# Side-chain preferences of a nanobody against a maleylpyruvate isomerase-like protein

The target is a bacterial protein annotated as containing a mycothiol-dependent maleylpyruvate isomerase metal-binding domain. The site is formed by helical segments and neighboring loops, and mixes hydrophobic with charged side chains.

Target sequence: MTFEEQIQQLEHCVEAFAGSIALLDERLMLTKVTNWTARDIVAHLIGWNRYIVRGGGQILLSELPFYDVDPGPDYSNVNAALVREYADTDRSALLQSLNASARELTSFLRALDPGAWDRDFGVRHKGETLTVKSTVDDPIADYRHHRAQLEEFRSRAGVQDAPPPGRGDGA

The binder is a 113-residue nanobody.

Starting sequence: DVQLVESGGGLVQPGGSLRLSCAASESSIAGKIMAWYRQGPGEQRELVAVILPSNLEVYADSVKGRFTISRDNAKNMVYLLMSNLRPEDTAVYYCNRVLGEPWGQGTQVTVSS

Backbone model:
Amino acid sequence: MTFEEQIQQLEHCVEAFAGSIALLDERLMLTKVTNWTARDIVAHLIGWNRYIVRGGGQILLSELPFYDVDPGPDYSNVNAALVREYADTDRSALLQSLNASARELTSFLRALDPGAWDRDFGVRHKGETLTVKSTVDDPIADYRHHRAQLEEFRSRAGVQDAPPPGRGDGA
Amino acid sequence: DVQLVESGGGLVQPGGSLRLSCAASESSIAGKIMAWYRQGPGEQRELVAVILPSNLEVYADSVKGRFTISRDNAKNMVYLLMSNLRPEDTAVYYCNRVLGEPWGQGTQVTVSS
Repeated sequence: MTFEEQIQQLEHCVEAFAGSIALLDERLMLTKVTNWTARDIVAHLIGWNRYIVRGGGQILLSELPFYDVDPGPDYSNVNAALVREYADTDRSALLQSLNASARELTSFLRALDPGAWDRDFGVRHKGETLTVKSTVDDPIADYRHHRAQLEEFRSRAGVQDAPPPGRGDGA
Repeated sequence: DVQLVESGGGLVQPGGSLRLSCAASESSIAGKIMAWYRQGPGEQRELVAVILPSNLEVYADSVKGRFTISRDNAKNMVYLLMSNLRPEDTAVYYCNRVLGEPWGQGTQVTVSS
């Protein structure tokens, strides 16, 4: 995937995710989708948009991103801190913050010289080379994953008034 | 014309301060990631600070807490405020975009007792 294609994919993923959120009323925003509510998921994504900007800047300086220094198991501590910081009950405020933080991320990416985004600045994490490009691949996958979770959640919420065929609704 | 002109270097005692300036002349720095680099005697040029279009500042560990990068897009200027200077900060300092070319002449900073 080229640099411009990757930025366009990120923009598309954010827009599609935001569209799924916009279809939820405030009650559904606060209902568990998984172990997280939709509000928590948005807060998590806002936080990572901003973390990747700072981490990308650190990569340009040949520094390990701060969130990779001591992330805890599967980044759970990092994610919990982001949810606490950005979780807000107002859906409109969350969507505005999501879009603003995504624009901060795409503005950072578009400000890079073409030679910088995939350049090896000497940063290693768990034996892998980190580039600015590699740090953007994770949020693209994360947006797609959470959109799929929300679409399934909405579909189940929309069919909950129909009699189940013999087993209760679930997961 | 020179695209970037660095100034403000000099001789300073350990613990002292200097403010470096970078004047850009051929294009706007607005919307660009701007950086300060330094090159010590016999060393490779290294990046010490960046400032993003959002004005987010990121620093190399060696200068964190002592250096402050800033920008004035209206004046097309980038600055580096250096405080608590150490002998190992002795270098020629350059500003540029990350991986930018060409380089200016730089400005010499010498920290010695």

All structures, and all gains or losses in binding, are computational estimates rather than measurements. Residues are numbered sequentially along each chain, not by an antibody scheme. Every swap is in the binder, and each variant is built on and compared with the template, the best design so far.

## 1. p.Leu52Ala + p.Tyr59His

In CDR2, Leu52 rests against target Phe108, while Tyr59 grazes target Leu61. With both swaps in place, binding is predicted to rise, and this variant becomes the template.

Ala52 only brushes target Val53 and Phe108, and His59 lies lightly against target Leu61 and Glu63. Binder Ser54 and Val58 gain contacts with target Glu104 and Arg54, respectively, while binder Ile33 loses target Leu60 and binder Val50 loses target Leu61. The loop may settle differently, but this pair cannot show which swap is responsible.

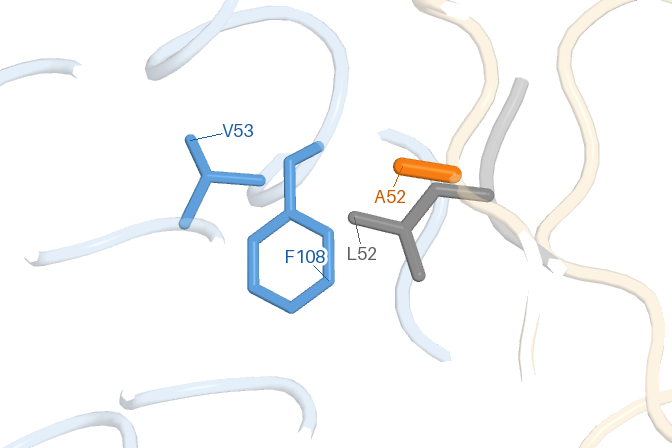
The p.Leu52Ala swap beside target Val53 and Phe108, with the old side chain gray, the new one orange and target residues blue. Throughout, dashed lines are the polar contacts of just the one model drawn; a bond that most other predictions lack is treated as absent in the text.

## 2. p.Val50Tyr + p.Pro53Ile

Also in CDR2, Val50 skims target Gly57, and Pro53 sits against target Ser107 and Ala111. In the presence of these swaps, predicted binding appears greatly diminished.

No reliable bound arrangement emerges. Tyrosine may crowd the target helix, or removing proline may loosen the loop.

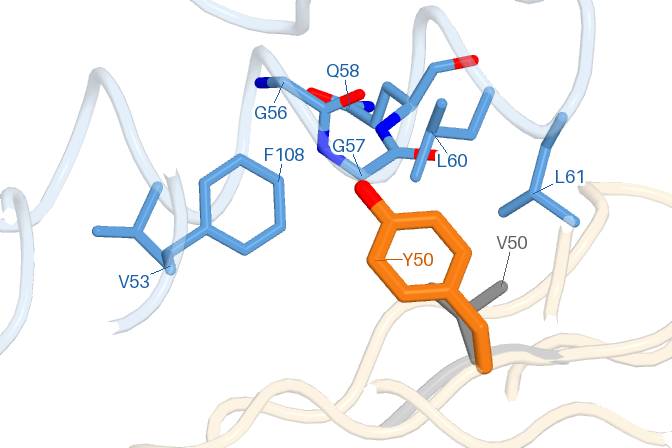
The p.Val50Tyr swap laid onto the template's pose, near target Gly57, Leu60, Leu61 and Phe108.

## 3. p.Ser54Gly + p.Leu99Val

Ser54 in CDR2 touches target Glu104, and Leu99 in CDR3 covers target Asp113, Gly115, Ala116 and Arg119. The computed consequence for complex formation is a loss.

Val99 keeps the same partners, but Gly54 makes no lasting contact and binder Leu56 leaves target Arg54. Two new interactions apparently fail to compensate: a salt bridge from binder Arg97 to target Asp113, and a backbone hydrogen bond from binder Ile33 to target Ala111.

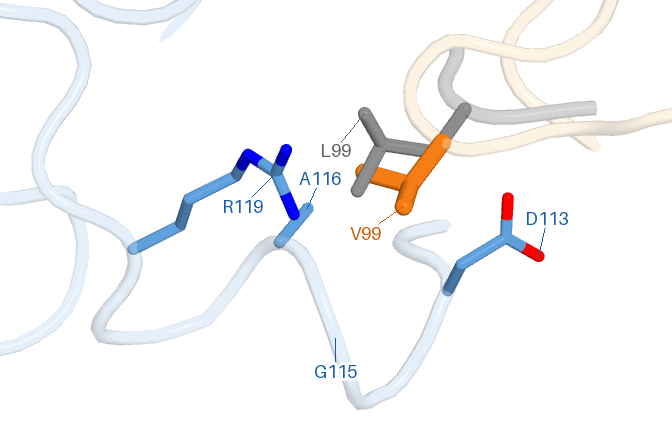
The p.Leu99Val swap with target Asp113, Gly115, Ala116 and Arg119.

## 4. p.Lys32Tyr

Lys32 in CDR1 makes only glancing contact with target Ala111. With p.Lys32Tyr in place, modelled binding falls sharply.

Tyr32 is equally peripheral. The Ile33 backbone bond to target Ala111 appears again, while binder Ser54 loses target Glu104. Removing a positive charge may matter against this acidic target, but the contacts hardly explain so large a drop.

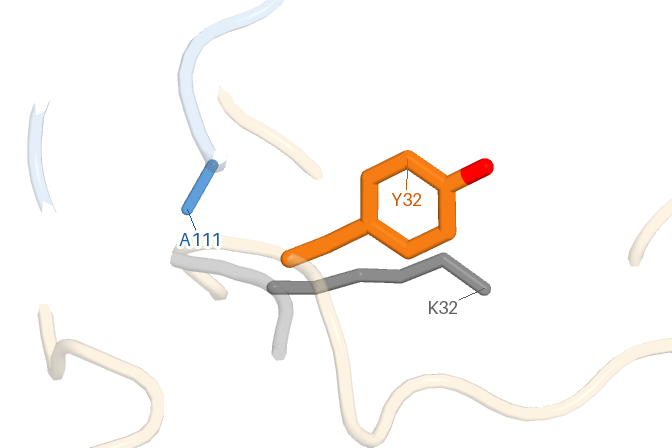
The p.Lys32Tyr swap beside target Ala111.

## 5. p.Ala52Val + p.Val98Asp

Ala52 lightly touches target Val53 and Phe108, and Val98 in CDR3 leans on target Leu60. In the presence of this pair, binding is expected to be much weaker.

The complex has no dependable predicted structure. A carboxylate against leucine would be costly to strip of water, although the added bulk at position 52 could also contribute.

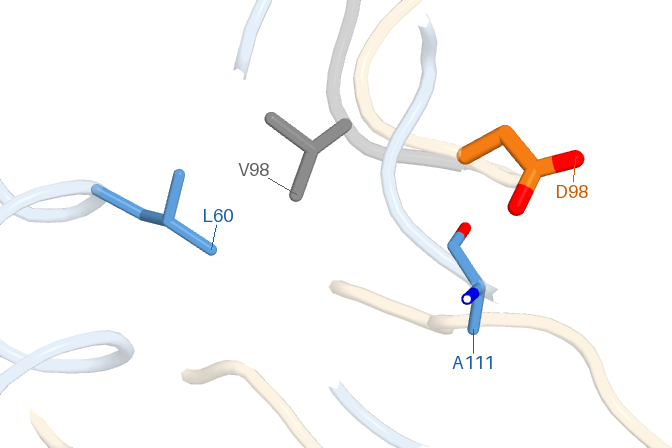
The p.Val98Asp swap laid onto the template's pose, with target Leu60 and Ala111.

## 6. p.Val50Thr

Val50 lies just within reach of target Gly57. The predicted consequence of p.Val50Thr for complex formation is a large loss.

Thr50 keeps that faint contact, so the contacts offer no explanation. Threonine has nearly the shape of valine but carries a hydroxyl, suggesting that the position favors a small, nonpolar side chain.

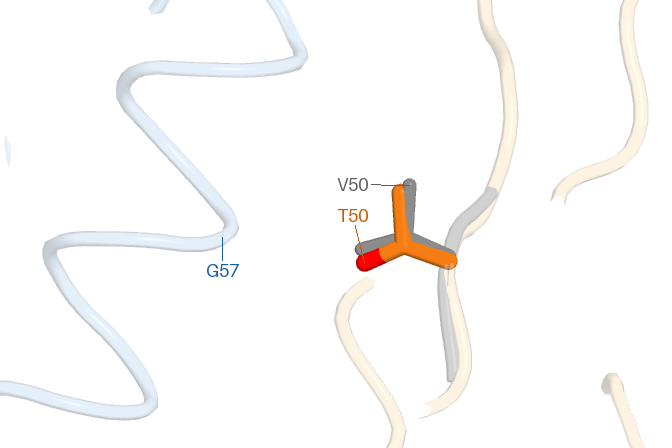
The p.Val50Thr swap beside target Gly57.

## 7. p.Val58Asp

Val58 in CDR2 nestles among target Arg54, Gly57, Gln58 and Leu61. With p.Val58Asp in place, computed binding falls steeply.

No convincing pose remains. Although the arginine might seem a partner for aspartate, the spot probably calls for nonpolar packing, particularly over the glycine and leucine.

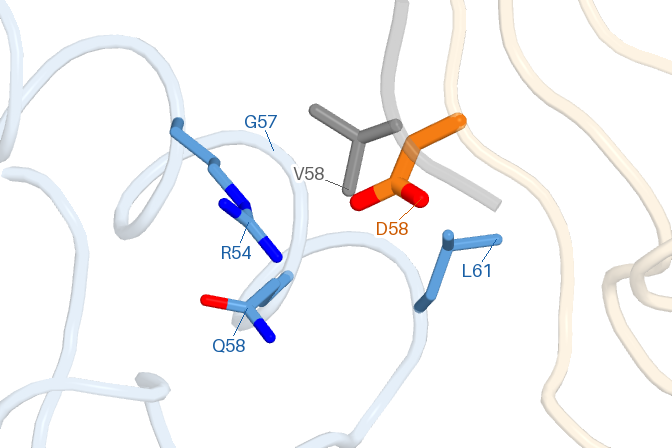
The p.Val58Asp swap with target Arg54, Gly57, Gln58 and Leu61.

## 8. p.Ser54Asp

Ser54 lies against target Glu104. In the presence of p.Ser54Asp, modelled binding to the target appears strongly diminished.

The binder cannot be placed with confidence. Repulsion between aspartate and glutamate is the likely cause, and nearby target Arg103 seems not to offset it.

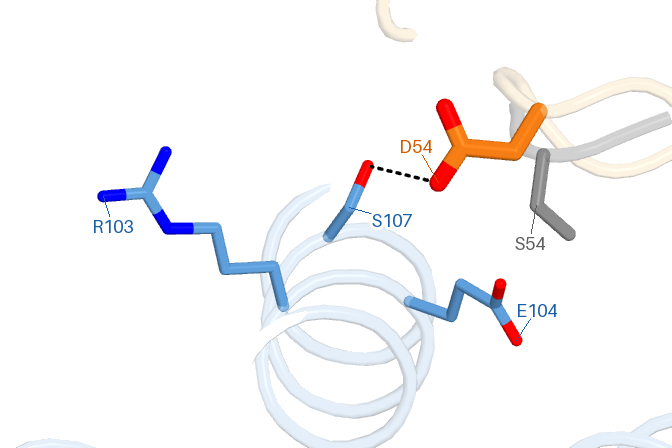
The p.Ser54Asp swap with target Arg103, Glu104 and Ser107.

## 9. p.His59Tyr

This swap restores the starting residue where His59 brushes target Leu61 and Glu63. Its computed consequence for complex formation is a substantial loss.

Tyr59 grazes only the leucine. The reversal shows that histidine matters to the prediction when Ala52 is present. A favorable polar interaction with target Glu63 is conceivable, but contacts this faint do not establish one.

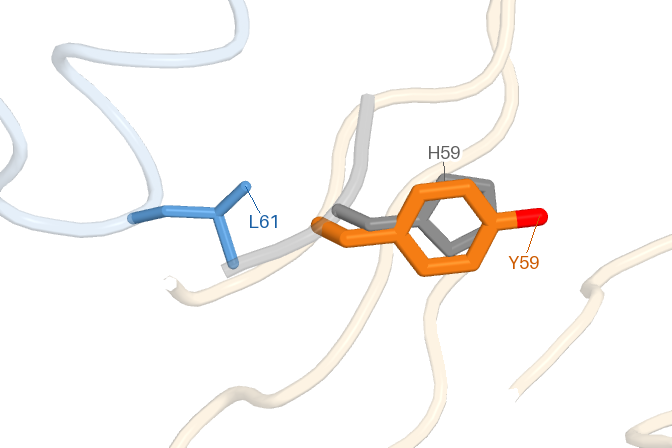
The p.His59Tyr swap beside target Leu61.

## 10. p.Leu56Ile

Leu56 in CDR2 contacts target Val53 and Arg54. With p.Leu56Ile in place, binding is predicted to rise, and the swap joins the template.

Ile56 retains only the valine, so additional contact is not the explanation. Branching close to the backbone may steady the loop or fit the target surface more snugly.

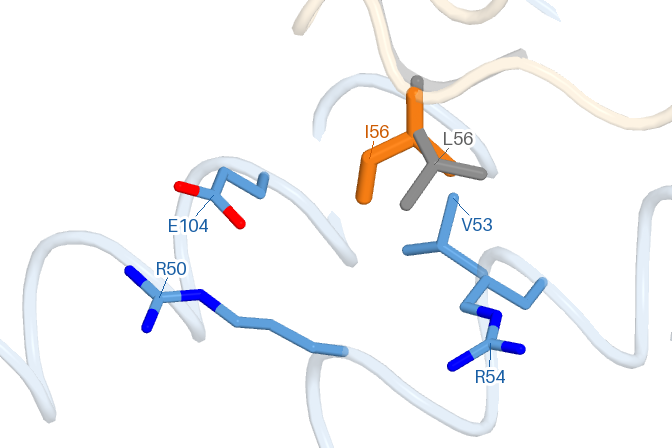
The p.Leu56Ile swap with target Arg50, Val53, Arg54 and Glu104.

## 11. p.Ser54Asp + p.Ile56Phe

Ser54 meets target Glu104, and Ile56 rests on target Val53. In the presence of both swaps, predicted binding appears markedly diminished.

The nanobody adopts a different pose, with Phe56 against target Arg154 and Asp54 lacking a stable partner. Aspartate alone was already unfavorable, so phenylalanine cannot be judged separately.

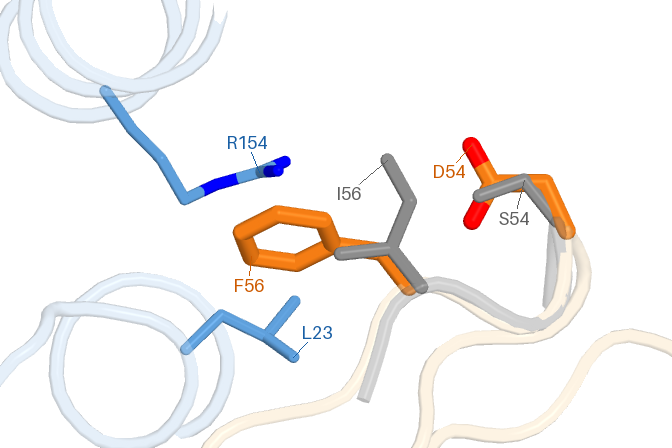
The p.Ser54Asp + p.Ile56Phe swaps near target Leu23 and Arg154, with the old binder laid onto the new pose.

## 12. p.Ser54Tyr

Ser54 has target Glu104 as its only partner. The modelled consequence of p.Ser54Tyr for complex formation is a gain, and this variant becomes the template.

Tyr54 spans target Glu104 and Ser107. Binder Ala52 now packs against target Phe108, and binder Ile56 reaches target Glu104. The broad, uncharged ring probably covers more of the helix without the repulsion expected of aspartate.

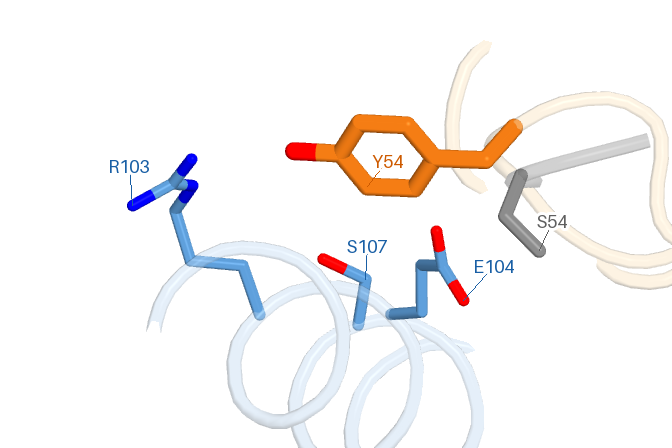
The p.Ser54Tyr swap with target Arg103, Glu104 and Ser107.

## 13. p.Ile33Met + p.Leu99Pro

Ile33 in CDR1 fits against target Phe108, Ala111 and Leu112, while Leu99 contacts target Gly115, Ala116 and Arg119. With these swaps in place, binding is expected to fall considerably.

Both positions keep their partners, and Met33 adds target Leu60 and a backbone hydrogen bond to target Ala111. The contacts therefore do not explain the loss. Methionine's flexibility or proline's constraint on CDR3 could be responsible.

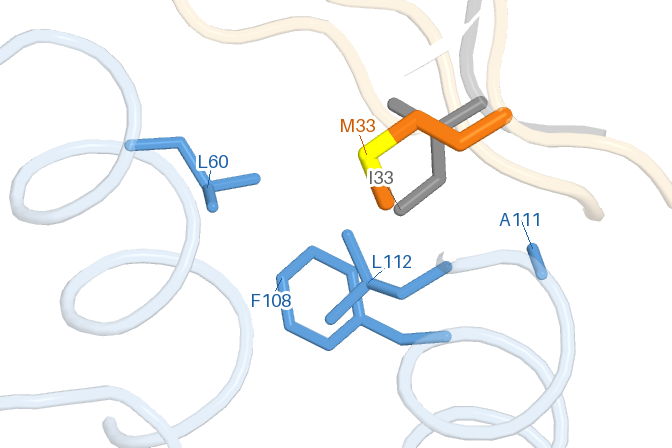
The p.Ile33Met swap with target Leu60, Phe108, Ala111 and Leu112.

## 14. p.Leu99Asp

Leu99 lies across target Gly115, Ala116 and Arg119. In the presence of p.Leu99Asp, computed binding appears diminished.

Asp99 forms a salt bridge with the arginine but abandons the other two residues, and binder Lys64 approaches the similarly charged target Arg54. The ion pair seems a poor exchange for leucine's nonpolar coverage.

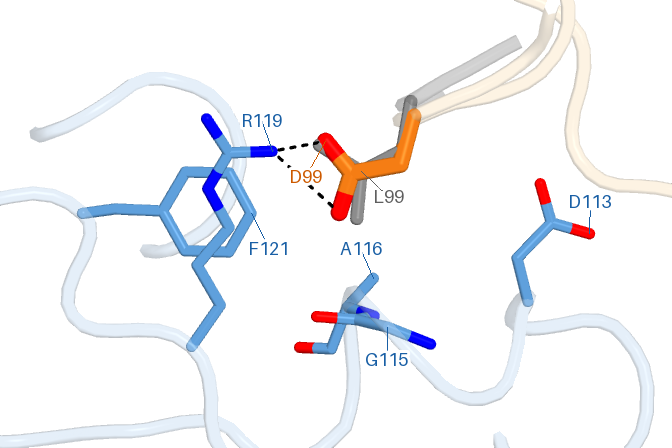
The p.Leu99Asp swap near target Gly115, Ala116, Arg119 and Phe121.

## 15. p.Val58Leu + p.Leu99Phe

Val58 contacts target Arg54, Gly57, Gln58 and Leu61, and Leu99 contacts target Gly115, Ala116 and Arg119. The predicted consequence of enlarging both side chains is a major loss in complex formation.

Phe99 adds target Asp113, but Leu58 loses target Gln58 and Leu61, and binder Ile56 parts from target Glu104. The extra bulk may unseat CDR2, though neither swap is tested alone.

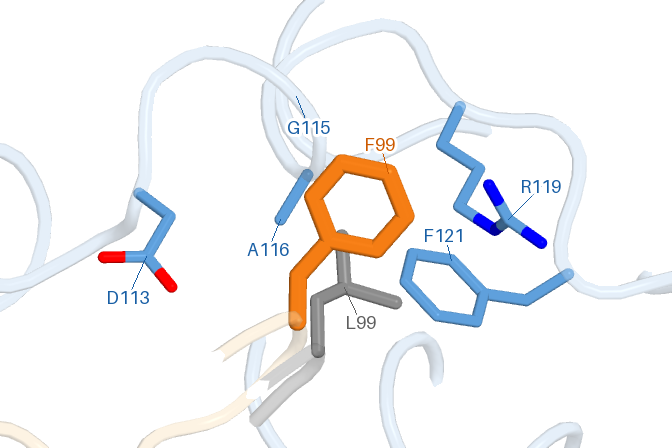
The p.Leu99Phe swap near target Asp113, Gly115, Ala116 and Arg119.

## 16. p.Pro53Thr

Pro53 lies against target Ser107 and Ala111. With p.Pro53Thr in place, modelled binding drops sharply.

Thr53 hydrogen-bonds to the serine but gives up the packing, and binder Ile56 loses target Glu104. As the earlier isoleucine variant also allows, proline may both fit the helix and hold CDR2 in shape.

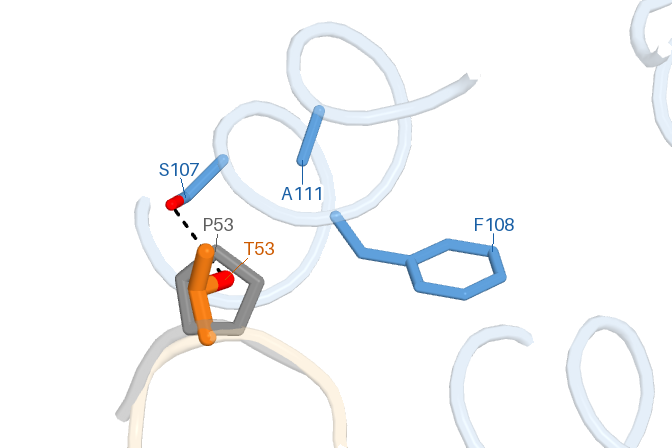
The p.Pro53Thr swap with target Ser107, Phe108 and Ala111.

## 17. p.Tyr54Asp

Tyr54 covers target Glu104 and Ser107. In the presence of p.Tyr54Asp, predicted binding appears severely diminished.

No trustworthy pose is found. The swap removes the ring's packing and again brings a negative charge toward the glutamate, which probably accounts for the loss.

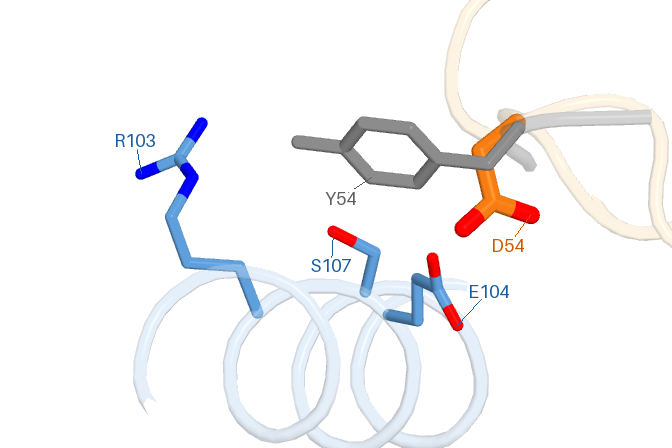
The p.Tyr54Asp swap with target Arg103, Glu104 and Ser107.

## The final design and what the target favors

The best design is variant 12, carrying p.Leu52Ala + p.Ser54Tyr + p.Leu56Ile + p.Tyr59His, all in CDR2. It is predicted to bind far better than the starting nanobody, with a confidently modelled interface.

Final sequence: DVQLVESGGGLVQPGGSLRLSCAASESSIAGKIMAWYRQGPGEQRELVAVIAPYNIEVHADSVKGRFTISRDNAKNMVYLLMSNLRPEDTAVYYCNRVLGEPWGQGTQVTVSS

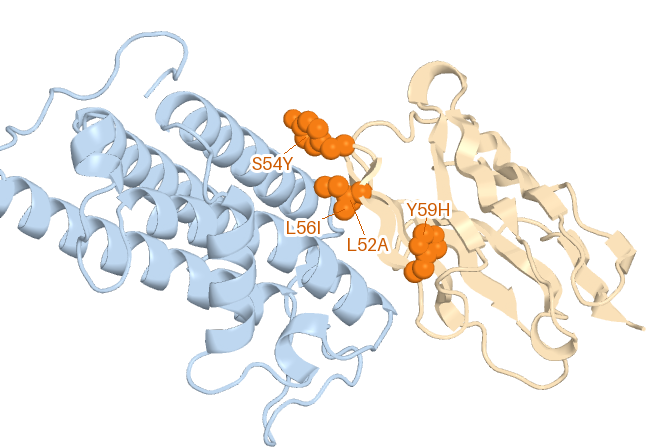
The whole final complex, with the target pale blue, the binder pale orange and side chains that differ from the start as orange spheres.

The predictions favor a largely nonpolar interface centered on CDR2. Binder Ala52, Pro53 and Tyr54 line the target helix bearing Glu104, Ser107, Phe108 and Ala111, with a rigid ring preferred at 53 and an uncharged aromatic at 54. Compact branched side chains suit positions 56 and 58: isoleucine against target Val53, and valine over target Gly57 and Leu61. Binder Val50, His59 and Lys32 are favored despite little direct contact.

Around this core, binder Ile33 meets target Phe108 and Leu112, binder Val98 meets target Leu60, and binder Leu99 spans target Gly115, Ala116 and Arg119. In the framework, Leu47 contacts target Leu61 and Asp61 makes a backbone hydrogen bond to target Glu63, though neither is varied.

The predictions disfavor aspartate at binder positions 54, 58 and 99, and possibly 98, as well as threonine at 50 and 53. Extra bulk at 50 or 58 is suspect, but appears only in paired swaps. Above all, they favor keeping close nonpolar packing over trading it for a single hydrogen bond or salt bridge.